# Fitting an antibody to the charged surface of PqqD

How do you grip a surface that water already suits well? This site on PqqD, the bacterial peptide chaperone of pyrroloquinoline quinone biosynthesis, mixes arginines, aspartates and exposed backbone with a few nonpolar side chains. A binder has to compensate each polar group it buries for the water it displaces.

The target sequence: MEISPVPNDGAAADPAATPRPTPPAVPPSGHPALSRHVRMRFDRTRERYVLLGPESVIVLNPTGADILGLCDGQRTVSDVAAELQGRYDRVVDDEVATFLARLVANRCVEIDDGP

The starting antibody Fv: VH: QVQLVQSGAEVKKPGSSVKVSCKASGYTISDYPLHWVRQAPGQGLEWIGYIDLGADRTEYNQKFKDKATITADESTNTAYMELSSLRSEDTAVYYCARLERKESYWGQGTLVTVSS VL: DIQMTQSPSTLSASVGDRVTITCSASSSVSNLHWYQQKPGKAPKLLIYTASYLASGVPARFSGSGSGTEFTLTISSLQPDDFATYYCHQLYLYPWTFGQGTKVEVK

Here is the predicted structure of the unmutated complex.
């Protein structure tokens, strides 16, 4: 399964599929981090970064790997977007938020919304 | 419970290199990013960079990109920072630190002295 | 890079004094911490996210501010509080510290 930071990207892997519902929004002030026991690793066979969970493997595109590389539990969702905006020289707020929302739904990311 | 124990002080000649170790206990080093910070004598703190084994990421302050190399060994729960081409201005105390939002855990520091 | 400037650089005070240290950022930051450091020791986290006390930190310490201006206050200075204090922005890489404020015996 591949998850990428594109708007409504669930249709990218299945052109016959109906548009899937947008995941619940993540708070911009939340502090995202990889869930406990989920690791991001480079898979030489796929030539892609993957998320390794206890019972699952999720393949990432380069932008997804960049987003998750910044998810250290200290940065907010807004901070991650700001860092990548500087790196990519374009606005990425919606892409970051949508991608993280899907990973929260897949239990690969946890967001601490407390102070 | 969480402890970061660093290797001992080093005295080095200009042009040489040094590798500082930081052994973690009380947690698995791949679960949290580990940062390196230096403090020159009588000076403030400078962030060098970090390693995040869980995310397979290493990031550097651009000032130190050609000076420092940060690595880690999950099997020994130990992080390392190597400083190359040492100069007198690299003389400093070097700290490893786990910098959480609500807590911080610091090593005791490693003094690296570069003198002729 | 976001430059952090502390004021004053050195402060002479007596036990019981109210101490105020300021930190100014060159651009807005959403994440700022305060550290205390004593000679020969690693820094210790005092205040996280501008205004929240870290675990085990006495209530005489408080932090305030947002955007570009931040303040650390010690309401009644104690002998244990003579130290150097640093602000630290964790908003954008490279993470940067203020130059430090040394609080010393008057």
């Amino acid at each position: 399964m591949e998850i990428s930071p594109v708007p409504n990207d669930g249709a990218a892997a299945d052109p016959a599929a109906t548009p899937r519902p947008t995941p619940p929004a993540v708070p911009p002030s939340g502090h995202p981090a990889l869930s406990r026991h989920v690791r991001m690793r480079f898979d030489r066979t796929r030539e892609r970064y993957v998320l390794l969970g206890p019972e699952s493997v999720i393949v990432l595109n380069p932008t997804g790997a960049d987003i998750l590389g910044l998810c250290d539990g200290q940065r907010t969702v807004s901070d991650v977007a700001a860092e990548l905006q500087g790196r990519y020289d374009r606005v990425v707020d919606d892409e970051v938020a949508t991608f993280l929302a899907r990973l929260v739904a897949n239990r690969c990311v946890e967001i601490d919304d407390g102070p | 419970q969480v402890q970061l124990v660093q290797s001992g002080a080093e005295v080095k000649k200009p042009g040489s290199s040094v590798k500082v170790s930081c052994k973690a206990s009380g947690y698995t080093i791949s679960d949290y990013p580990l940062h390196w910070v230096r403090q020159a004598p009588g000076q403030g703190l400078e962030w060098i960079g970090y390693i995040d084994l869980g995310a397979d990421r290493t990031e550097y302050n651009q000032k130190f990109k050609d000076k420092a190399t940060i690595t880690a060994d999950e099997s020994t729960n130990t992080a390392y920072m190597e400083l190359s081409s040492l100069r007198s201005e690299d003389t400093a105390v070097y700290y490893c630190a786990r910098l959480e939002r609500k807590e911080s855990y610091w090593g005791q520091g490693t003094l690296v002295t570069v003198s002729s | 890079d976001i430059q952090m400037t502390q004021s004053p650089s050195t402060l002479s005070a007596s036990v019981g004094d109210r101490v105020t240290i300021t930190c100014s950022a060159s651009s807005s930051v959403s994440n700022l911490h305060w550290y205390q450091q004593k000679p020969g020791k690693a820094p210790k986290l005092l205040i996280y996210t501008a205004s929240y006390l870290a675990s085990g930190v006495p209530a005489r310490f408080s932090g305030s501010g947002s955007g570009t201006e931040f303040t650390l206050t010690i309401s009644s200075l104690q002998p244990d509080d003579f130290a150097t204090y640093y602000c630290h922005q964790l908003y954008l890489y490279p993470w940067t510290f203020g130059q430090g404020t040394k609080v010393e015996v008057k």

All structures and binding effects here come from computation, and none is an experimental result. HC and LC mark the antibody's heavy and light chains, and residues without either label belong to PqqD. Numbering runs sequentially along each chain. Each design is built on the best one so far, called the parent.

## What does HC R101→S do?

Prediction: Modelled affinity falls sharply. In the parent, this CDR-H3 arginine forms a salt bridge with D112, rests against H31 and hydrogen bonds to the backbone of G114 and P115. With serine, no reliable binding arrangement emerges, probably because it lacks both the reach and the charge.

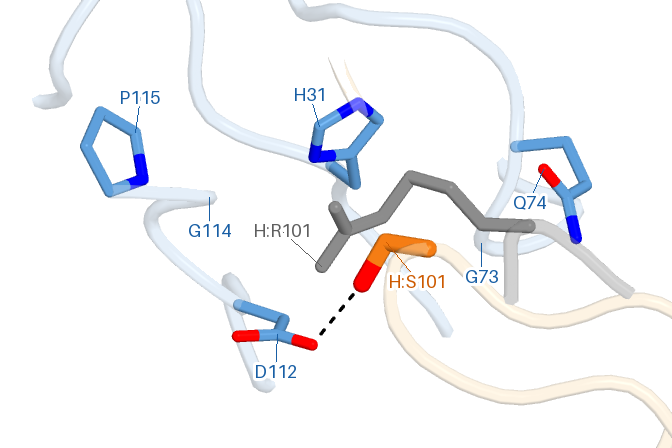
HC R101→S near H31, D112, G114 and P115, with the old side chain gray, the new one orange and target residues blue. Each close-up shows one of several predicted models, with close polar atoms joined by dashes; the text counts only contacts that most of the models share.

## How does LC L92→F fare?

Prediction: This replacement is expected to hurt. The CDR-L3 leucine lies against A82 and E83. A larger, flat ring may fit that spot poorly, though the variant's placement is too uncertain to tell.

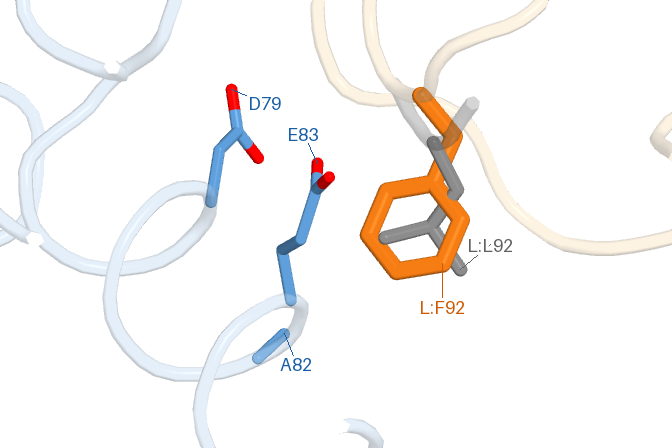
LC L92→F beside D79, A82 and E83.

## What about HC P33→Y and R101→N with LC S30→W and Y93→Q?

Prediction: The design is expected to be a weaker binder, and its docking is uncertain. It removes the arginine that pairs with D112, the serine bonded to D79 and the tyrosine bonded to R75, while enlarging a residue that grazes D72. No single replacement can be blamed.

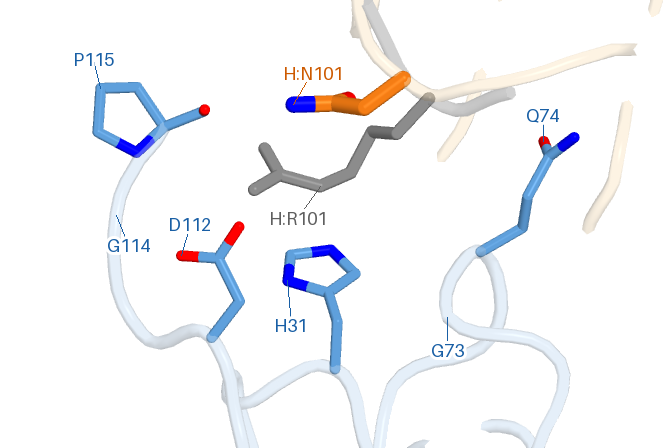
HC R101→N laid onto the parent's pose, near H31, D112, G114 and P115.

## What follows from HC L53→V, G54→W, D56→V and L99→D?

Prediction: The set is predicted to be very damaging. In the parent, the backbone of HC L53 and HC G54 bonds to the strand carrying M40 and R41, HC D56 touches Y49, and the HC L99 backbone bonds to Q74. New bulk or branching could disturb these close approaches, but the model offers no dependable structure to check.

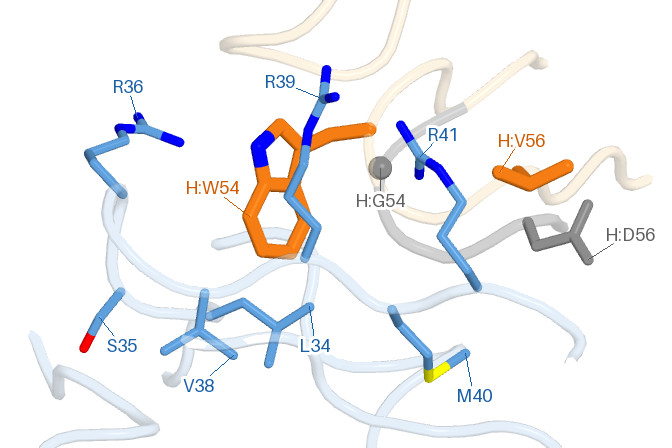
HC G54→W and D56→V beside L34, R39, M40 and R41.

## How do LC L90→S, Y91→W, Y93→F and W95→Y combine?

Prediction: They are predicted to impair binding severely, and the antibody cannot be placed with confidence. These CDR-L3 positions face D72, Q74, R75 and D79 in the parent. Even aromatic swaps alter chemistry: phenylalanine lacks the hydroxyl of LC Y93, a residue that hydrogen bonds to R75. That is only one possible cause.

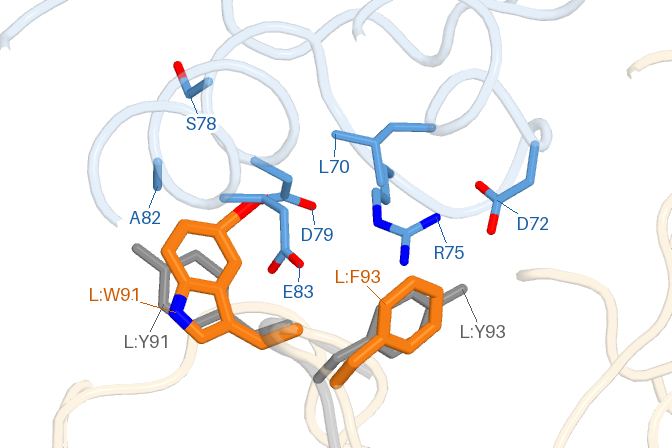
LC Y93→F and Y91→W near D72, R75 and D79.

## What does HC G54→K do?

Prediction: Computed affinity rises sharply, and this design becomes the parent. Lysine keeps glycine's backbone hydrogen bonds with M40 and R41, packs against L34 and R39, and adds a hydrogen bond to the L34 backbone. A slender chain ending in a donor seems well suited here. The gain apparently outweighs the contacts lost between HC Y50 and G69, HC D56 and Y49, and HC R57 and M40.

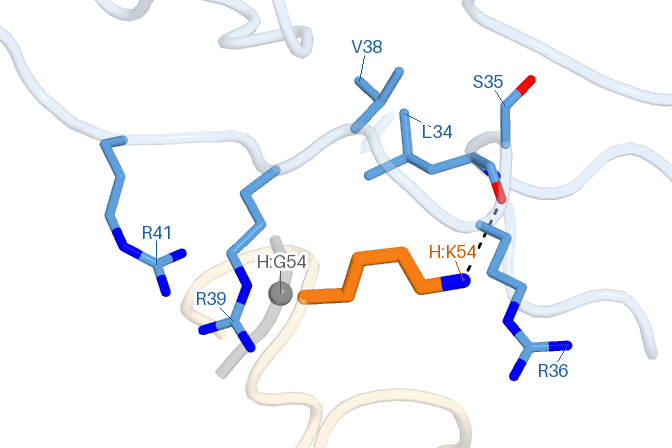
HC G54→K among L34, S35, R36, V38, R39 and R41.

## How does HC A55→L fare?

Prediction: Leucine is predicted to be tolerated, with no clear gain, so the parent stays. It settles against L34 and G69, which alanine only brushes. Losses elsewhere may offset this, including the hydrogen bonds from HC R101 to H31 and from LC S30 to D79.

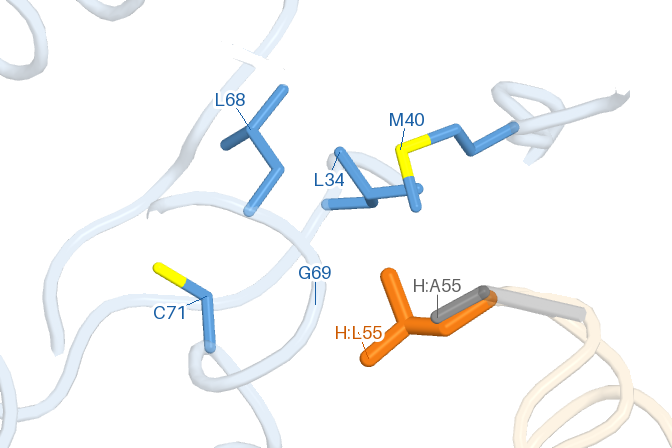
HC A55→L beside L34, M40, L68 and G69.

## What comes of HC T28→S?

Prediction: Expected affinity is essentially unchanged, and serine is not carried forward. Neither residue makes a lasting target contact from this CDR-H1 position, so removing a methyl group plausibly matters little, despite some shifting hydrogen bonds elsewhere.

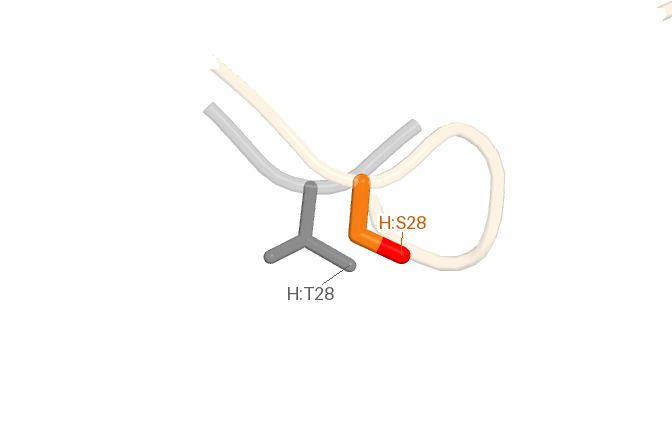
HC T28→S, with no target residue near enough to draw.

## What about LC S30→R?

Prediction: Modelled affinity holds level, and the parent is retained. Serine's hydrogen bond to D79 becomes a salt bridge, while HC R101 loses its packing against P115. Pairing charges also costs them hydration, which may explain the lack of gain.

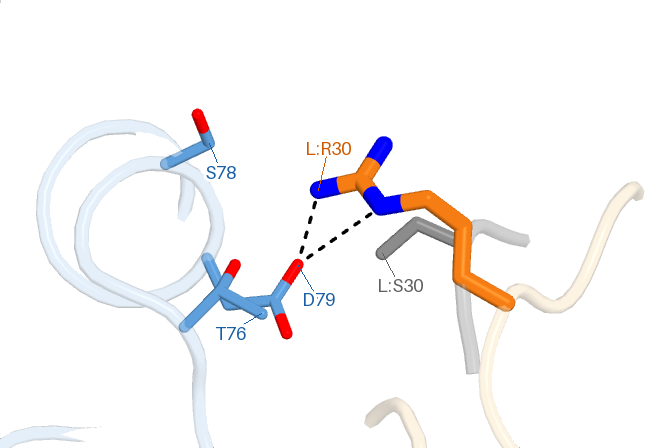
LC S30→R near T76, S78 and D79.

## How do HC A55→L and R57→K combine with LC S30→R and L32→F?

Prediction: Together they are predicted to improve binding, and all pass into the new parent. HC L55 nestles against L34, M40 and G69, and LC R30 pairs with D79. HC K57 trades arginine's links to A65 and D66 for a hydrogen bond to the G69 backbone. LC F32 has no stable target contact, but LC N31 gains a bond to Q74 and LC T49 one to the P115 backbone.

HC A55→L and LC S30→R are each neutral alone, so the benefit presumably comes from the other replacements or from the combination.

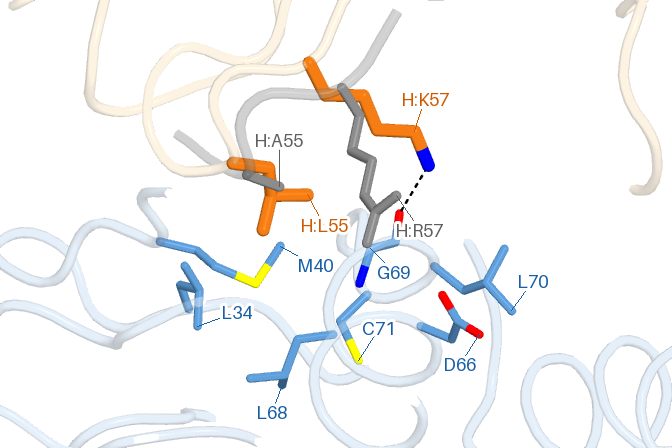
HC A55→L and R57→K near L34, M40, D66 and G69.

## What does LC Y91→D do?

Prediction: Aspartate is expected to hurt. The tyrosine leans on D79, whereas its replacement makes no consistent contact, and the LC N31 bond to Q74 also disappears. Lost packing and repulsion from D79 are both plausible causes.

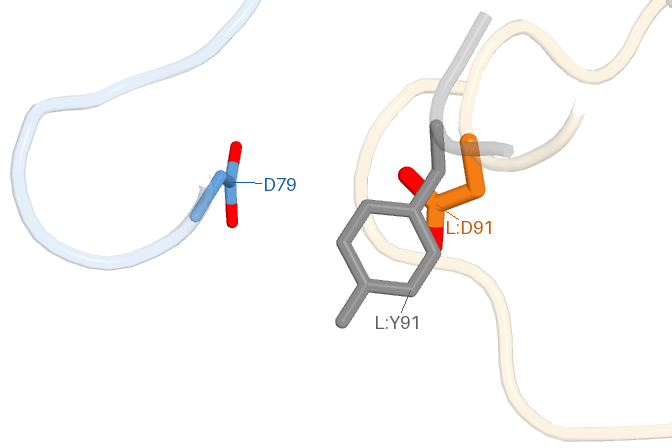
LC Y91→D beside D79.

## How does HC K57→H fare?

Prediction: Computed affinity falls. Histidine loses lysine's hydrogen bond to the G69 backbone and finds no steady substitute, probably because it is shorter and less flexible. LC N31 again lets go of Q74.

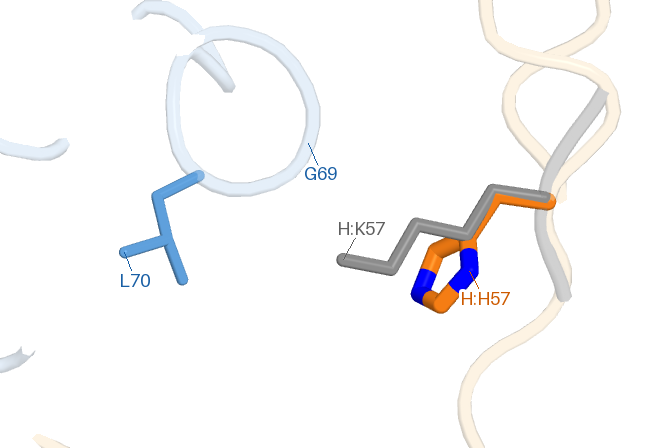
HC K57→H beside G69 and L70.

## What follows from HC S30→D with LC N31→Y, T49→W and W95→T?

Prediction: This design is expected to be a much weaker binder. HC D30 gains a salt bridge with R39, LC Y31 engages H31, and LC W49 covers G114 and P115. However, LC positions 31 and 95 lose their contacts with Q74, HC L99 loses its bond there, and HC R101 no longer bonds to G114 or P115. The new rings may displace interactions worth more than those they add.

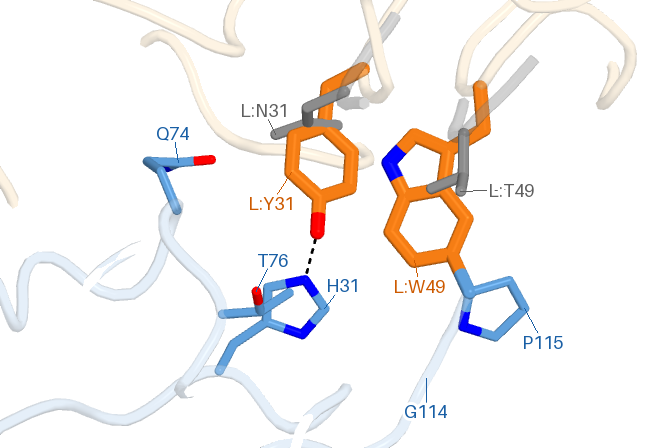
LC T49→W and N31→Y near H31, Q74, G114 and P115.

## What about HC D31→Y, L55→G and L99→V with LC R30→K?

Prediction: Modelled affinity falls steeply. HC Y31 still touches R36 but cannot keep aspartate's salt bridge, and HC G55 gives up leucine's snug contact with L34, M40 and G69. HC V99 and LC K30 preserve their links to Q74 and D79, so the first two replacements are likelier causes, though neither is tested alone.

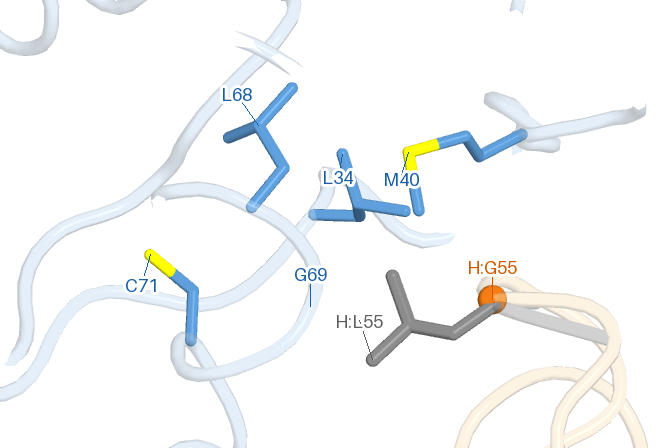
HC L55→G beside L34, M40, L68 and G69.

## How do HC K54→L and K57→H combine with LC Y48→V and W95→L?

Prediction: The combination is predicted to impair binding greatly. HC L54 retains the backbone bonds and lies against L34, R36 and R39, but its side chain has no donor for the L34 backbone. HC H57 loses G69, LC L95 loses Q74, and LC V48 loses a glancing touch on P115. Removing the lysines' hydrogen bonds probably contributes.

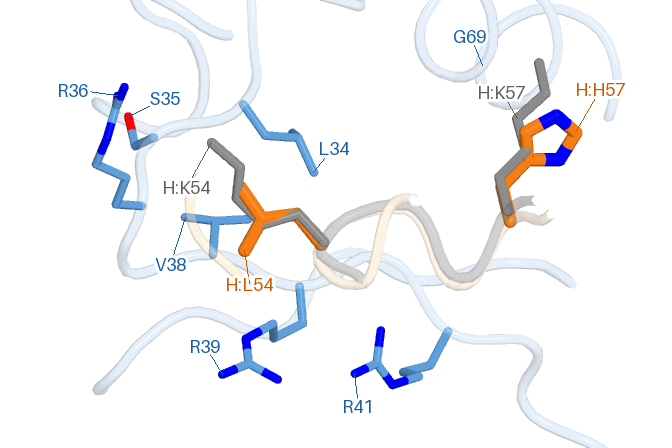
HC K54→L and K57→H near L34, R36, R39, R41 and G69.

## What comes of HC L53→F?

Prediction: Phenylalanine is predicted to be tolerated without advantage, and the parent keeps leucine. Both residues bond to R41 through their own backbone, which may explain why the swap matters little, even with some LC contacts to P115 and R75 lost.

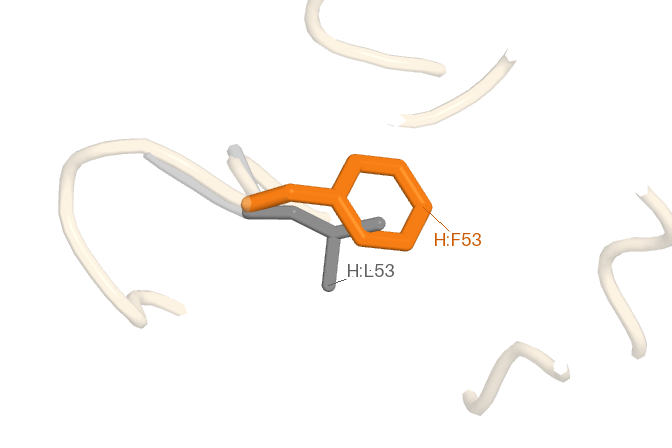
HC L53→F, with no target residue close enough to show.

## What does HC K54→H do?

Prediction: Histidine is predicted to be damaging, so lysine stays. The ring touches L34, R36 and R39 and bonds to the backbone of S35 and V38, while HC Y32 gains contact with R36. The M40 bond survives, but those to L34 and R41 do not. The placement of hydrogen bonds seems to matter more here than a busier interface.

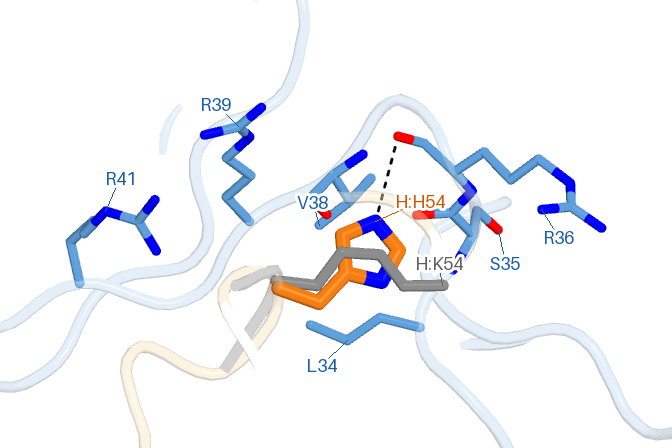
HC K54→H among L34, S35, R36, V38, R39 and R41.

## The resulting antibody

The best design carries HC G54→K, A55→L and R57→K with LC S30→R and L32→F. It is expected to be a much stronger binder than the starting antibody, and its interface is modelled with confidence.

Its sequence: VH: QVQLVQSGAEVKKPGSSVKVSCKASGYTISDYPLHWVRQAPGQGLEWIGYIDLKLDKTEYNQKFKDKATITADESTNTAYMELSSLRSEDTAVYYCARLERKESYWGQGTLVTVSS VL: DIQMTQSPSTLSASVGDRVTITCSASSSVRNFHWYQQKPGKAPKLLIYTASYLASGVPARFSGSGSGTEFTLTISSLQPDDFATYYCHQLYLYPWTFGQGTKVEVK

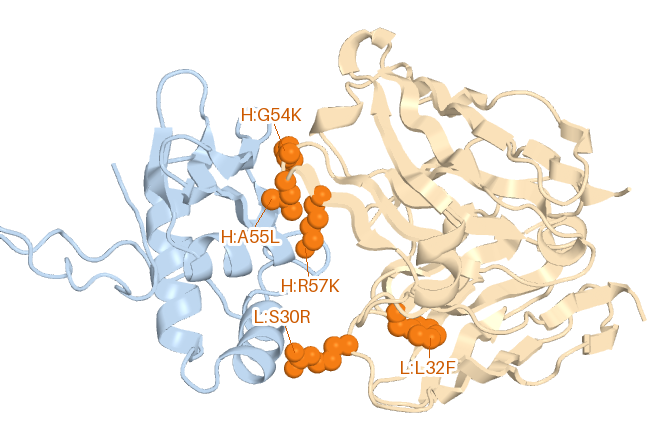
The whole final complex, with PqqD pale blue, the antibody pale orange and side chains that differ from the start as orange spheres.

## What PqqD wants from a binder

The predictions favor long, flexible hydrogen bond donors that reach the target's backbone. HC K54 bonds to L34 while its main chain holds M40 and R41. HC K57 reaches G69, and HC R101 ties together D112, G114 and P115. Single replacements support each of these choices.

Around them, the favored design places HC L55 on the nonpolar patch at L34 and M40, acidic HC D31 against R36, and LC Y93 and LC W95 against R75 and Q74, although support for these comes from combined changes. LC Y91 is preferred to aspartate beside D79, and LC L92 to phenylalanine. HC positions 28 and 53 and LC position 30 accept the single swaps tried.

The predictions argue against histidine in place of either CDR-H2 lysine, shortening HC R101, or setting an acid against D79. They also suggest caution with bulky rings near the target's C terminus, where added packing may cost existing hydrogen bonds.